Biochemist: How does a small protein grip a surface where oily side chains lie among lysines and arginines, burying the grease without stranding the charges? Our target is an Hpt domain from Phascolarctobacterium, and our binder a 92-residue minibinder.

The target sequence: MDKFVQTELEGAGVNVEETLRRFMNNEMLMIKFLRKFVDDENMNKLRTLIADKHYNEVLPVAHTLKGISGNLGLIKLYEIFSRMCQDCRNDQYEDLDGLFAQAEANYSKVVEAIKKI

The starting binder: GKEERKAQIEQIAQILARGFMREVVYDIPEEIKKNDKEKYREMLEKQFEKEIKSHIDEFIKGDENYDDDFIKKLKKEIEKIGKKLIKEALKQ

Structure prediction before any mutation:
């Protein structure tokens, strides 16, 4: 993998080595799946649910984003979405605004890194 | 060729099936995994099928390179791999 590409993705919190291994060393396929994340509809859904305070509808969307993040090696996003899922399962919504703000910030860094590659 | 297309289907199916199974296994309580193998099997089967139906399109559909026949064969291969992964999870 191009050193510039690897540096940009790792800087955004992507576990490049592990994710490439999960993709059976198929760099083109890994990059293809990363590019699909750039315009992810689940991020848009989550943003709307949080803004409208529809916290009881967050869990399915956060669960989907957790799965995507795990498959793509997006370590920080995976941790944040995992915490959102845990909180929602326990009907605890007080941290969701803060957790989403952290997710939005990291998502933006990931998207910027993907666009450069 | 047909062999290259089959190899692509199998590779993508392995990636997706293993990813779906990781999330399904992660979300099942440890108490059930340890103490109720029948319930664990039922949850694995139900939740894995739900992942296929709900999320395969997020990774594949909408890409002009993967026609409907490709997606249909991919789903079948994911289900096949999932059965093997469920047996492996239950042996833990």
């Amino acid at each position: 993998m191009d050193k510039f590409v690897q540096t940009e993705l790792e800087g955004a919190g992507v576990n490049v080595e592990e994710t490439l291994r999960r993709f059976m060393n198929n760099e083109m396929l890994m990059i293809k799946f990363l590019r699909k994340f750039v315009d992810d509809e689940n991020m848009n859904k989550l943003r709307t649910l949080i803004a409208d305070k529809h916290y009881n509808e967050v869990l399915p969307v956060a669960h989907t984003l957790k799965g995507i993040s795990g498959n793509l090696g997006l370590i920080k996003l995976y941790e944040i979405f995992s915490r959102m899922c845990q909180d929602c399962r326990n009907d605890q919504y007080e941290d969701l605004d803060g957790l989403f703000a952290q997710a939005e910030a990291n998502y933006s860094k990931v998207v910027e890194a993907i666009k450069k590659i | 060729g047909k062999e290259e297309r089959k190899a692509q289907i199998e590779q993508i199916a392995q990636i997706l099936a293993r990813g779906f199974m990781r999330e399904v296994v992660y979300d099942i309580p440890e108490e059930i995994k340890k103490n109720d193998k029948e319930k664990y099997r039922e949850m694995l089967e139900k939740q894995f099928e739900k992942e296929i139906k709900s999320h395969i399109d997020e990774f594949i559909k909408g890409d002009e390179n993967y026609d409907d026949d490709f997606i249909k064969k991919l789903k079948k291969e994911i289900e096949k791999i999932g059965k093997k992964l469920i047996k492996e999870a239950l042996k833990q």

Structural biologist: Every structure and binding effect here is a computed prediction, not a laboratory measurement. The binder uses helices 1 and 3 and a loop, setting hydrophobic side chains against the target's Phe23, Leu29, Phe33 and Ile68. Each mutant is made from the running best and compared with it, beginning with the starting binder.

Biochemist: Would Asp27 to Lys hurt how the binder sticks?

Structural biologist: Yes, it's predicted to hurt badly. Asp27, in helix 1, forms a salt bridge with target Lys66. The mutant has no reliable docking, plausibly because attraction becomes repulsion.

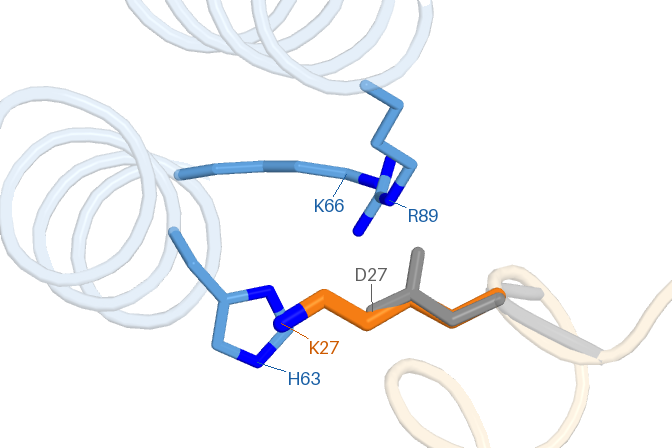
Asp27 to Lys laid onto the earlier pose, with the old side chain gray, the new one orange, and target His63, Lys66 and Arg89 blue. Only one of the repeated predictions is pictured each time, with dashes for its possible hydrogen bonds; the text follows the consensus of the predictions, so the two can differ.

Biochemist: Is binding lost with Asp63 to Tyr?

Structural biologist: Predicted binding declines. This loop aspartate pairs with target Lys32, and tyrosine has no charge to offer. Where the ring would settle is uncertain.

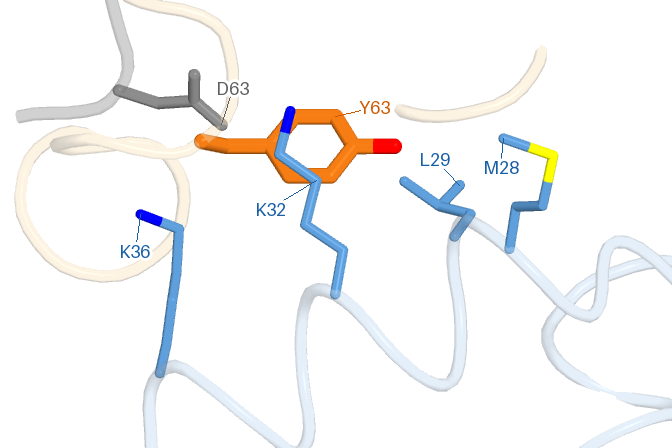
Asp63 to Tyr on the earlier pose, with target Leu29, Lys32 and Lys36.

Biochemist: Does Asp63 to Leu favour binding or disfavour it?

Structural biologist: It strongly disfavours modelled binding, and no convincing complex emerges. Both replacements remove the partner for target Lys32, which suggests the charge matters.

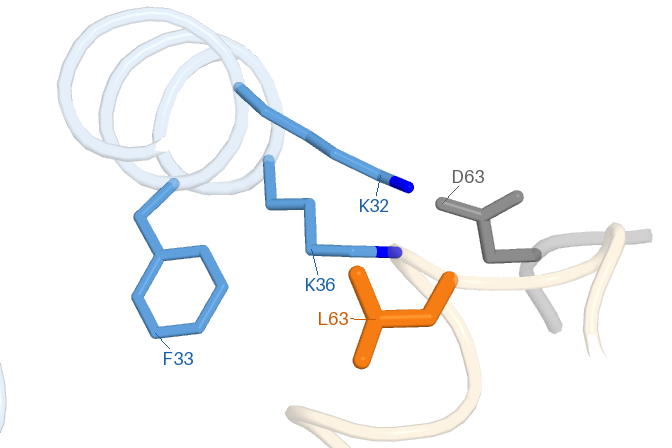
Asp63 to Leu on the earlier pose, with target Lys32, Phe33 and Lys36.

Biochemist: Give a verdict on Glu51 to Asp: tighter, looser or the same?

Structural biologist: Much tighter, as predicted, and it becomes the running best. In helix 3, Glu51 hydrogen-bonds to target His63, which the shorter aspartate only grazes. Elsewhere, binder Ile15 takes over from Gln14 against target Met24, and binder Phe59 reaches target Leu72. The local contact doesn't explain the gain; perhaps shortening lets the hydrophobic face seat better.

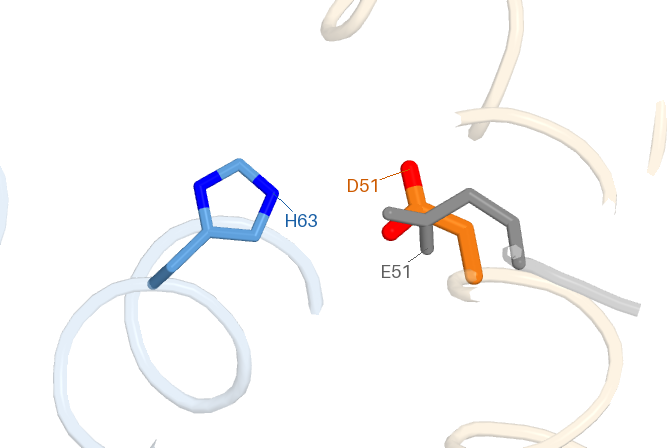
Glu51 to Asp, with target His63.

Biochemist: Does Ser54 to Ala leave binding unchanged?

Structural biologist: No, computed binding goes down. Ser54, in helix 3, brushes target Thr64, whereas alanine keeps no consistent contact, and binder Ile60 leaves target Phe33. That indirect loss may contribute.

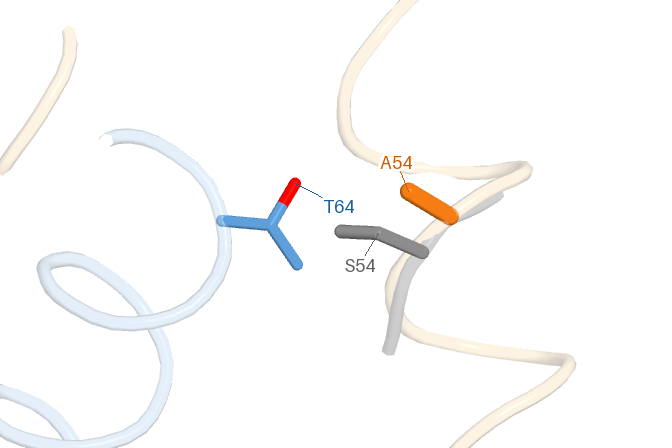
Ser54 to Ala, with target Thr64.

Biochemist: Would binder Arg22 to Met disrupt binding?

Structural biologist: Yes, severe disruption is predicted. This helix 1 arginine lies against the target's own Arg22, yet removing the like charge leaves no dependable arrangement. Arginines can stack their flat guanidinium groups, so the contact may be worth more than the repulsion costs.

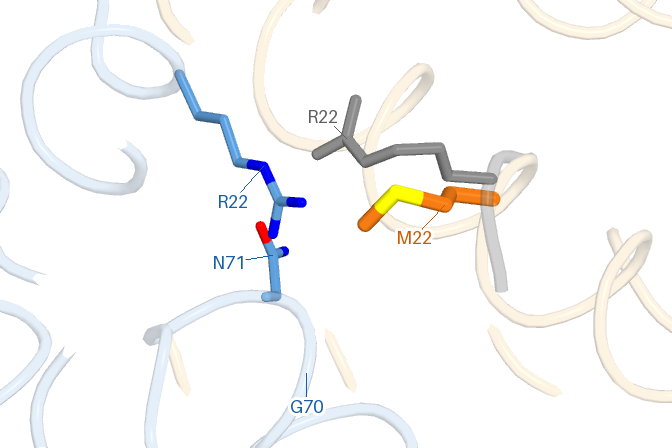
Binder Arg22 to Met on the earlier pose, with target Arg22, Gly70 and Asn71.

Biochemist: Would Ile15 to Leu hurt the grip?

Structural biologist: Yes, it's expected to hurt greatly. Ile15, in helix 1, nestles against target Phe23 and Met24, and the mutant can't be placed with confidence. Leucine is just as oily but branches farther out, so shape probably matters.

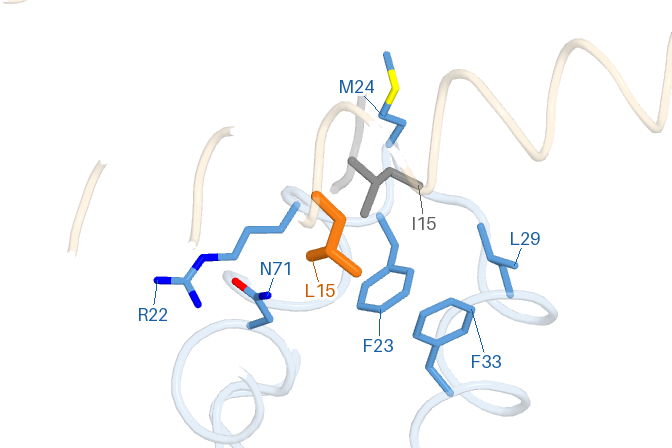
Ile15 to Leu, with target Phe23, Met24 and Leu29.

Biochemist: Is binding lost with Ile15 to Gln?

Structural biologist: Yes, predicted binding falls steeply. The polar glutamine trades target Phe23 and Met24 for target Arg22, and the binder shifts. Its Ile12 and Leu16 move onto the vacated patch, apparently without compensating, while its Gln11 loses a hydrogen bond to target Asn26.

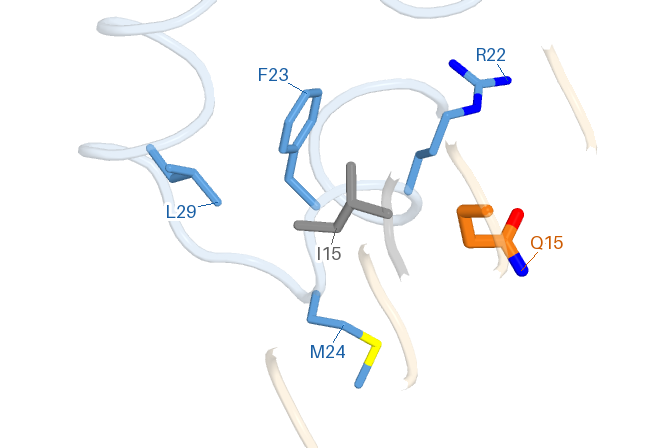
Ile15 to Gln, with target Arg22, Phe23 and Met24.

Biochemist: Does Asp27 to Pro favour binding or disfavour it?

Structural biologist: It heavily disfavours it in the prediction, with no trustworthy docking. Proline may distort helix 1, but like lysine it also removes the acid facing target Lys66, the simplest shared explanation.

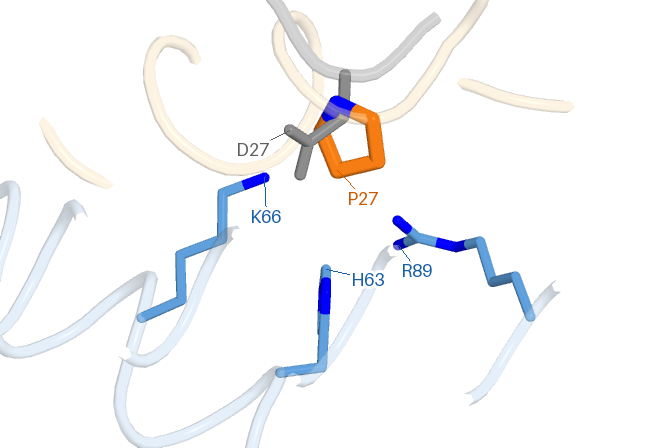
Asp27 to Pro on the earlier pose, with target His63, Lys66 and Arg89.

Biochemist: Your verdict on Ile12 to Val: tighter, looser or the same?

Structural biologist: Looser, by prediction. This helix 1 position still touches target Leu29, and binder His55 picks up target Thr64, but binder Ile60 comes off target Phe33. The smaller side chain probably fills the space less well.

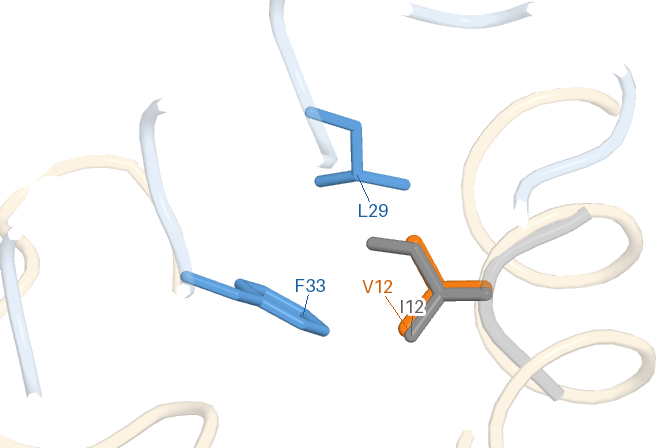
Ile12 to Val, with target Leu29 and Phe33.

Biochemist: Does Ile12 to Lys leave binding unchanged?

Structural biologist: No, modelled binding drops sharply, and the binder's placement becomes uncertain. A charge presumably suits target Leu29 poorly. Together with valine, this suggests a need for hydrophobic bulk.

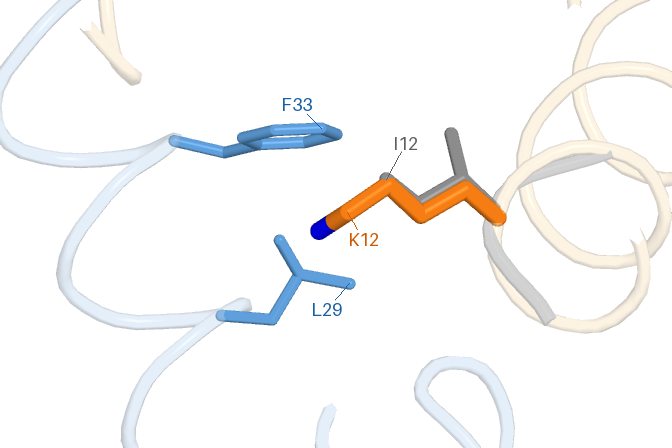
Ile12 to Lys on the earlier pose, with target Leu29 and Phe33.

Biochemist: Would Ile15 to Val disrupt binding?

Structural biologist: Yes, predicted binding is badly disrupted. Valine keeps target Phe23 but loses Met24, which binder Gln14 takes up as other contacts reshuffle. Considering leucine and glutamine too, I infer that isoleucine's length, branching and oiliness all count.

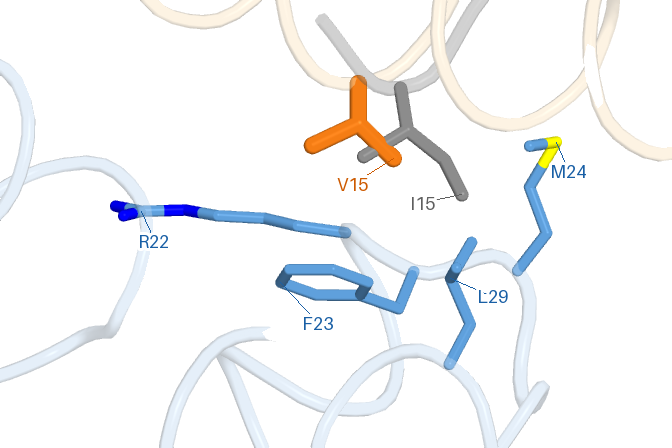
Ile15 to Val, with target Arg22, Phe23 and Met24.

Biochemist: Would Ser54 to Asp hurt binding?

Structural biologist: No, no real effect is expected, and serine stays. Aspartate gives up the faint touch on target Thr64, which binder His55 now meets. Alanine also loses that touch yet fares worse, so polarity may matter more than the contact.

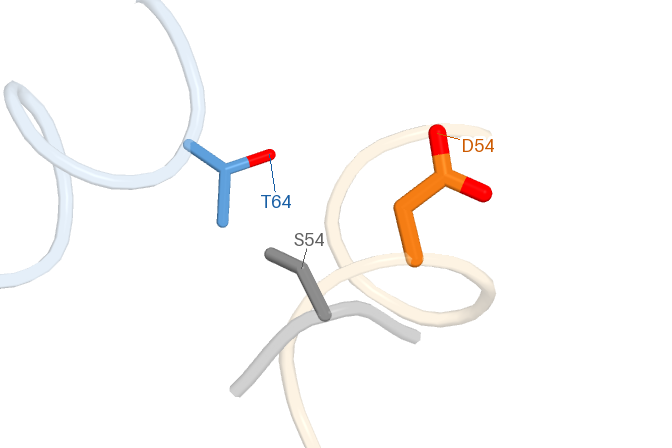
Ser54 to Asp, with target Thr64.

Biochemist: Is binding lost with Glu23 to Asp?

Structural biologist: No, it's predicted to be preserved. This helix 1 acid keeps its hydrogen bond to target Tyr78, though it no longer rests against that residue. Binder Asp27 gains a salt bridge to target Arg89, and binder Asp63 meets target Lys36, without clear net benefit. The running best keeps glutamate.

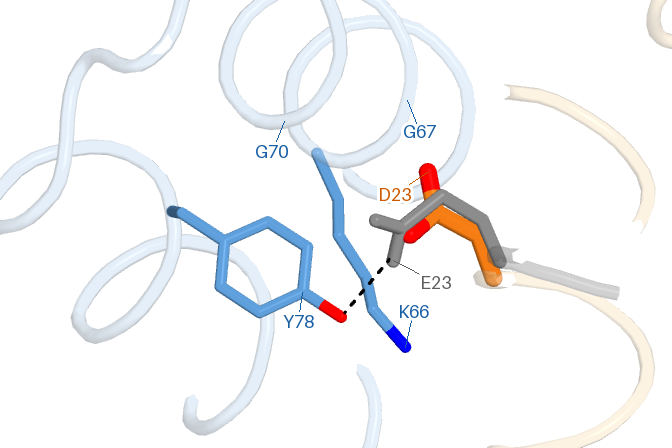
Glu23 to Asp, with target Lys66, Gly67 and Tyr78.

Biochemist: Does Glu23 to Ala favour binding or disfavour it?

Structural biologist: It greatly disfavours computed binding. Alanine loses target Tyr78 and merely skims target His63 and Gly67. Binder Glu58, Phe59 and Ile60 also part from target Ile68, Leu72 and Phe33, respectively. Since either acid serves, the hydrogen bond may be an anchor.

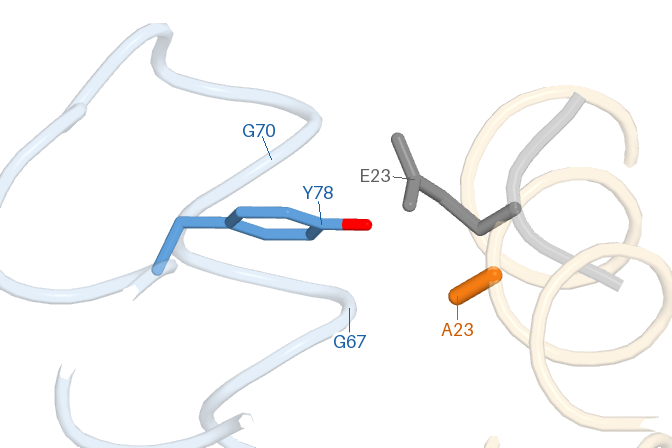
Glu23 to Ala, with target Gly67, Gly70 and Tyr78.

Biochemist: And Glu58 to Ile: tighter, looser or the same?

Structural biologist: Tighter in the prediction, so it joins Asp51 in the running best. Glu58, in helix 3, touches target Ile68 but sits near the negative target Asp40. Isoleucine lies against both, and binder Asp63 gains contact with target Lys36. It likely relieves repulsion while suiting an oily neighbour.

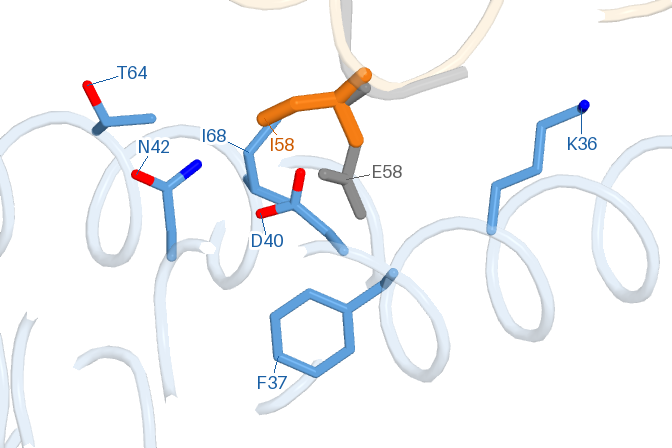
Glu58 to Ile, with target Lys36, Asp40 and Ile68.

Biochemist: Does Asn65 to Gln leave binding unchanged?

Structural biologist: Yes, essentially unchanged as modelled, so asparagine stays. The longer loop residue turns a glancing contact with target Lys32 into a hydrogen bond, perhaps worth little because water competes for it.

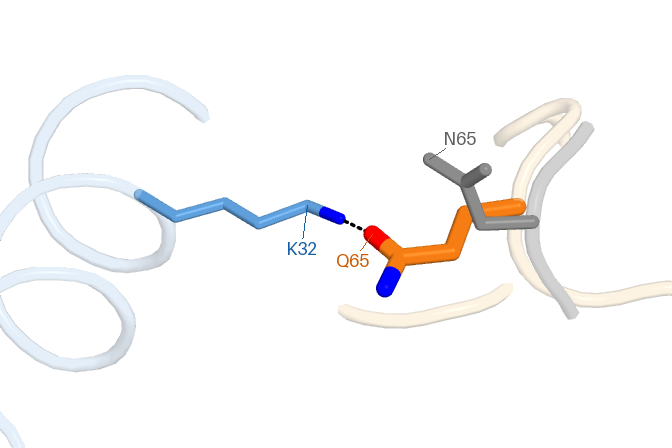
Asn65 to Gln, with target Lys32.

Biochemist: Would Phe20 to Val disrupt binding?

Structural biologist: No, it's predicted to enhance binding, and it is kept. Either side chain at this helix 1 position scarcely reaches target Asn71, so local contacts don't explain it. Binder Asp51 gains a hydrogen bond to target His63, hinting at an indirect adjustment.

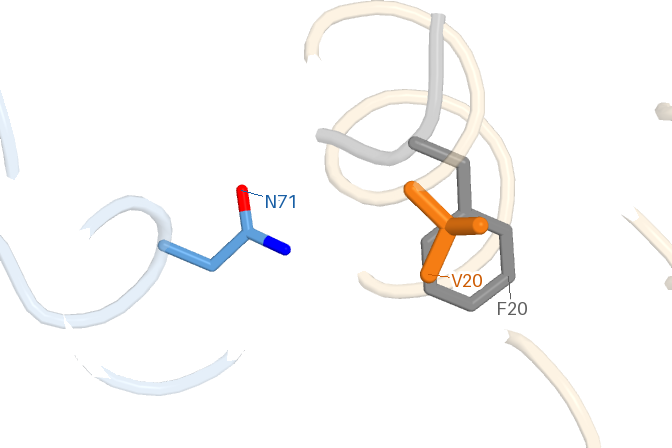
Phe20 to Val, with target Asn71.

Biochemist: Which design is best overall?

Structural biologist: The one combining Glu51 to Asp, Glu58 to Ile and Phe20 to Val. Its predicted binding is far better than the starting binder's, and its interface is modelled with confidence.

Its sequence: GKEERKAQIEQIAQILARGVMREVVYDIPEEIKKNDKEKYREMLEKQFEKDIKSHIDIFIKGDENYDDDFIKKLKKEIEKIGKKLIKEALKQ

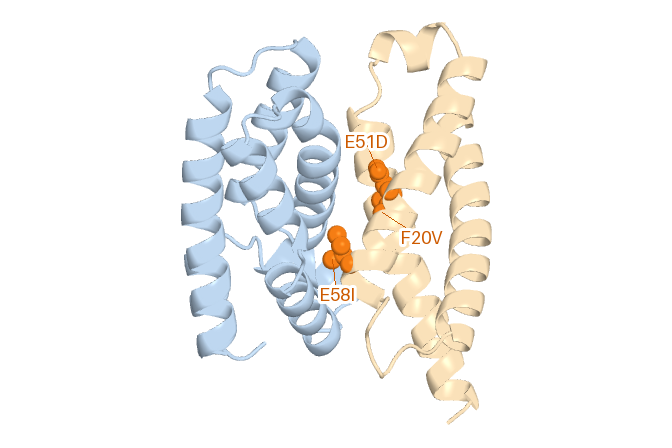
The whole final complex, target pale blue and binder pale orange, with side chains that differ from the start as orange spheres.

Biochemist: So what does this target want from a binder?

Structural biologist: The predictions favour closely fitted hydrophobic contacts: binder Ile15 on target Phe23 and Met24, Ile12 on target Leu29, and Ile58 against target Ile68 and Asp40. Binder Phe59 and Ile60 cover target Phe33, though neither is varied here.

Around these, they favour binder acids at 27 for target Lys66, at 63 for target Lys32 and Lys36, and at 23 for target Tyr78. They also prefer the short aspartate at 51 near target His63, arginine at 22, valine over phenylalanine at 20, and a polar residue at 54.

They argue against reshaping Ile15, shrinking or charging Ile12, removing the acids at 23, 27 or 63, and placing glutamate beside target Asp40. Like charges need judging individually, though: replacing binder Glu58 improves predicted binding, while replacing binder Arg22 greatly weakens it.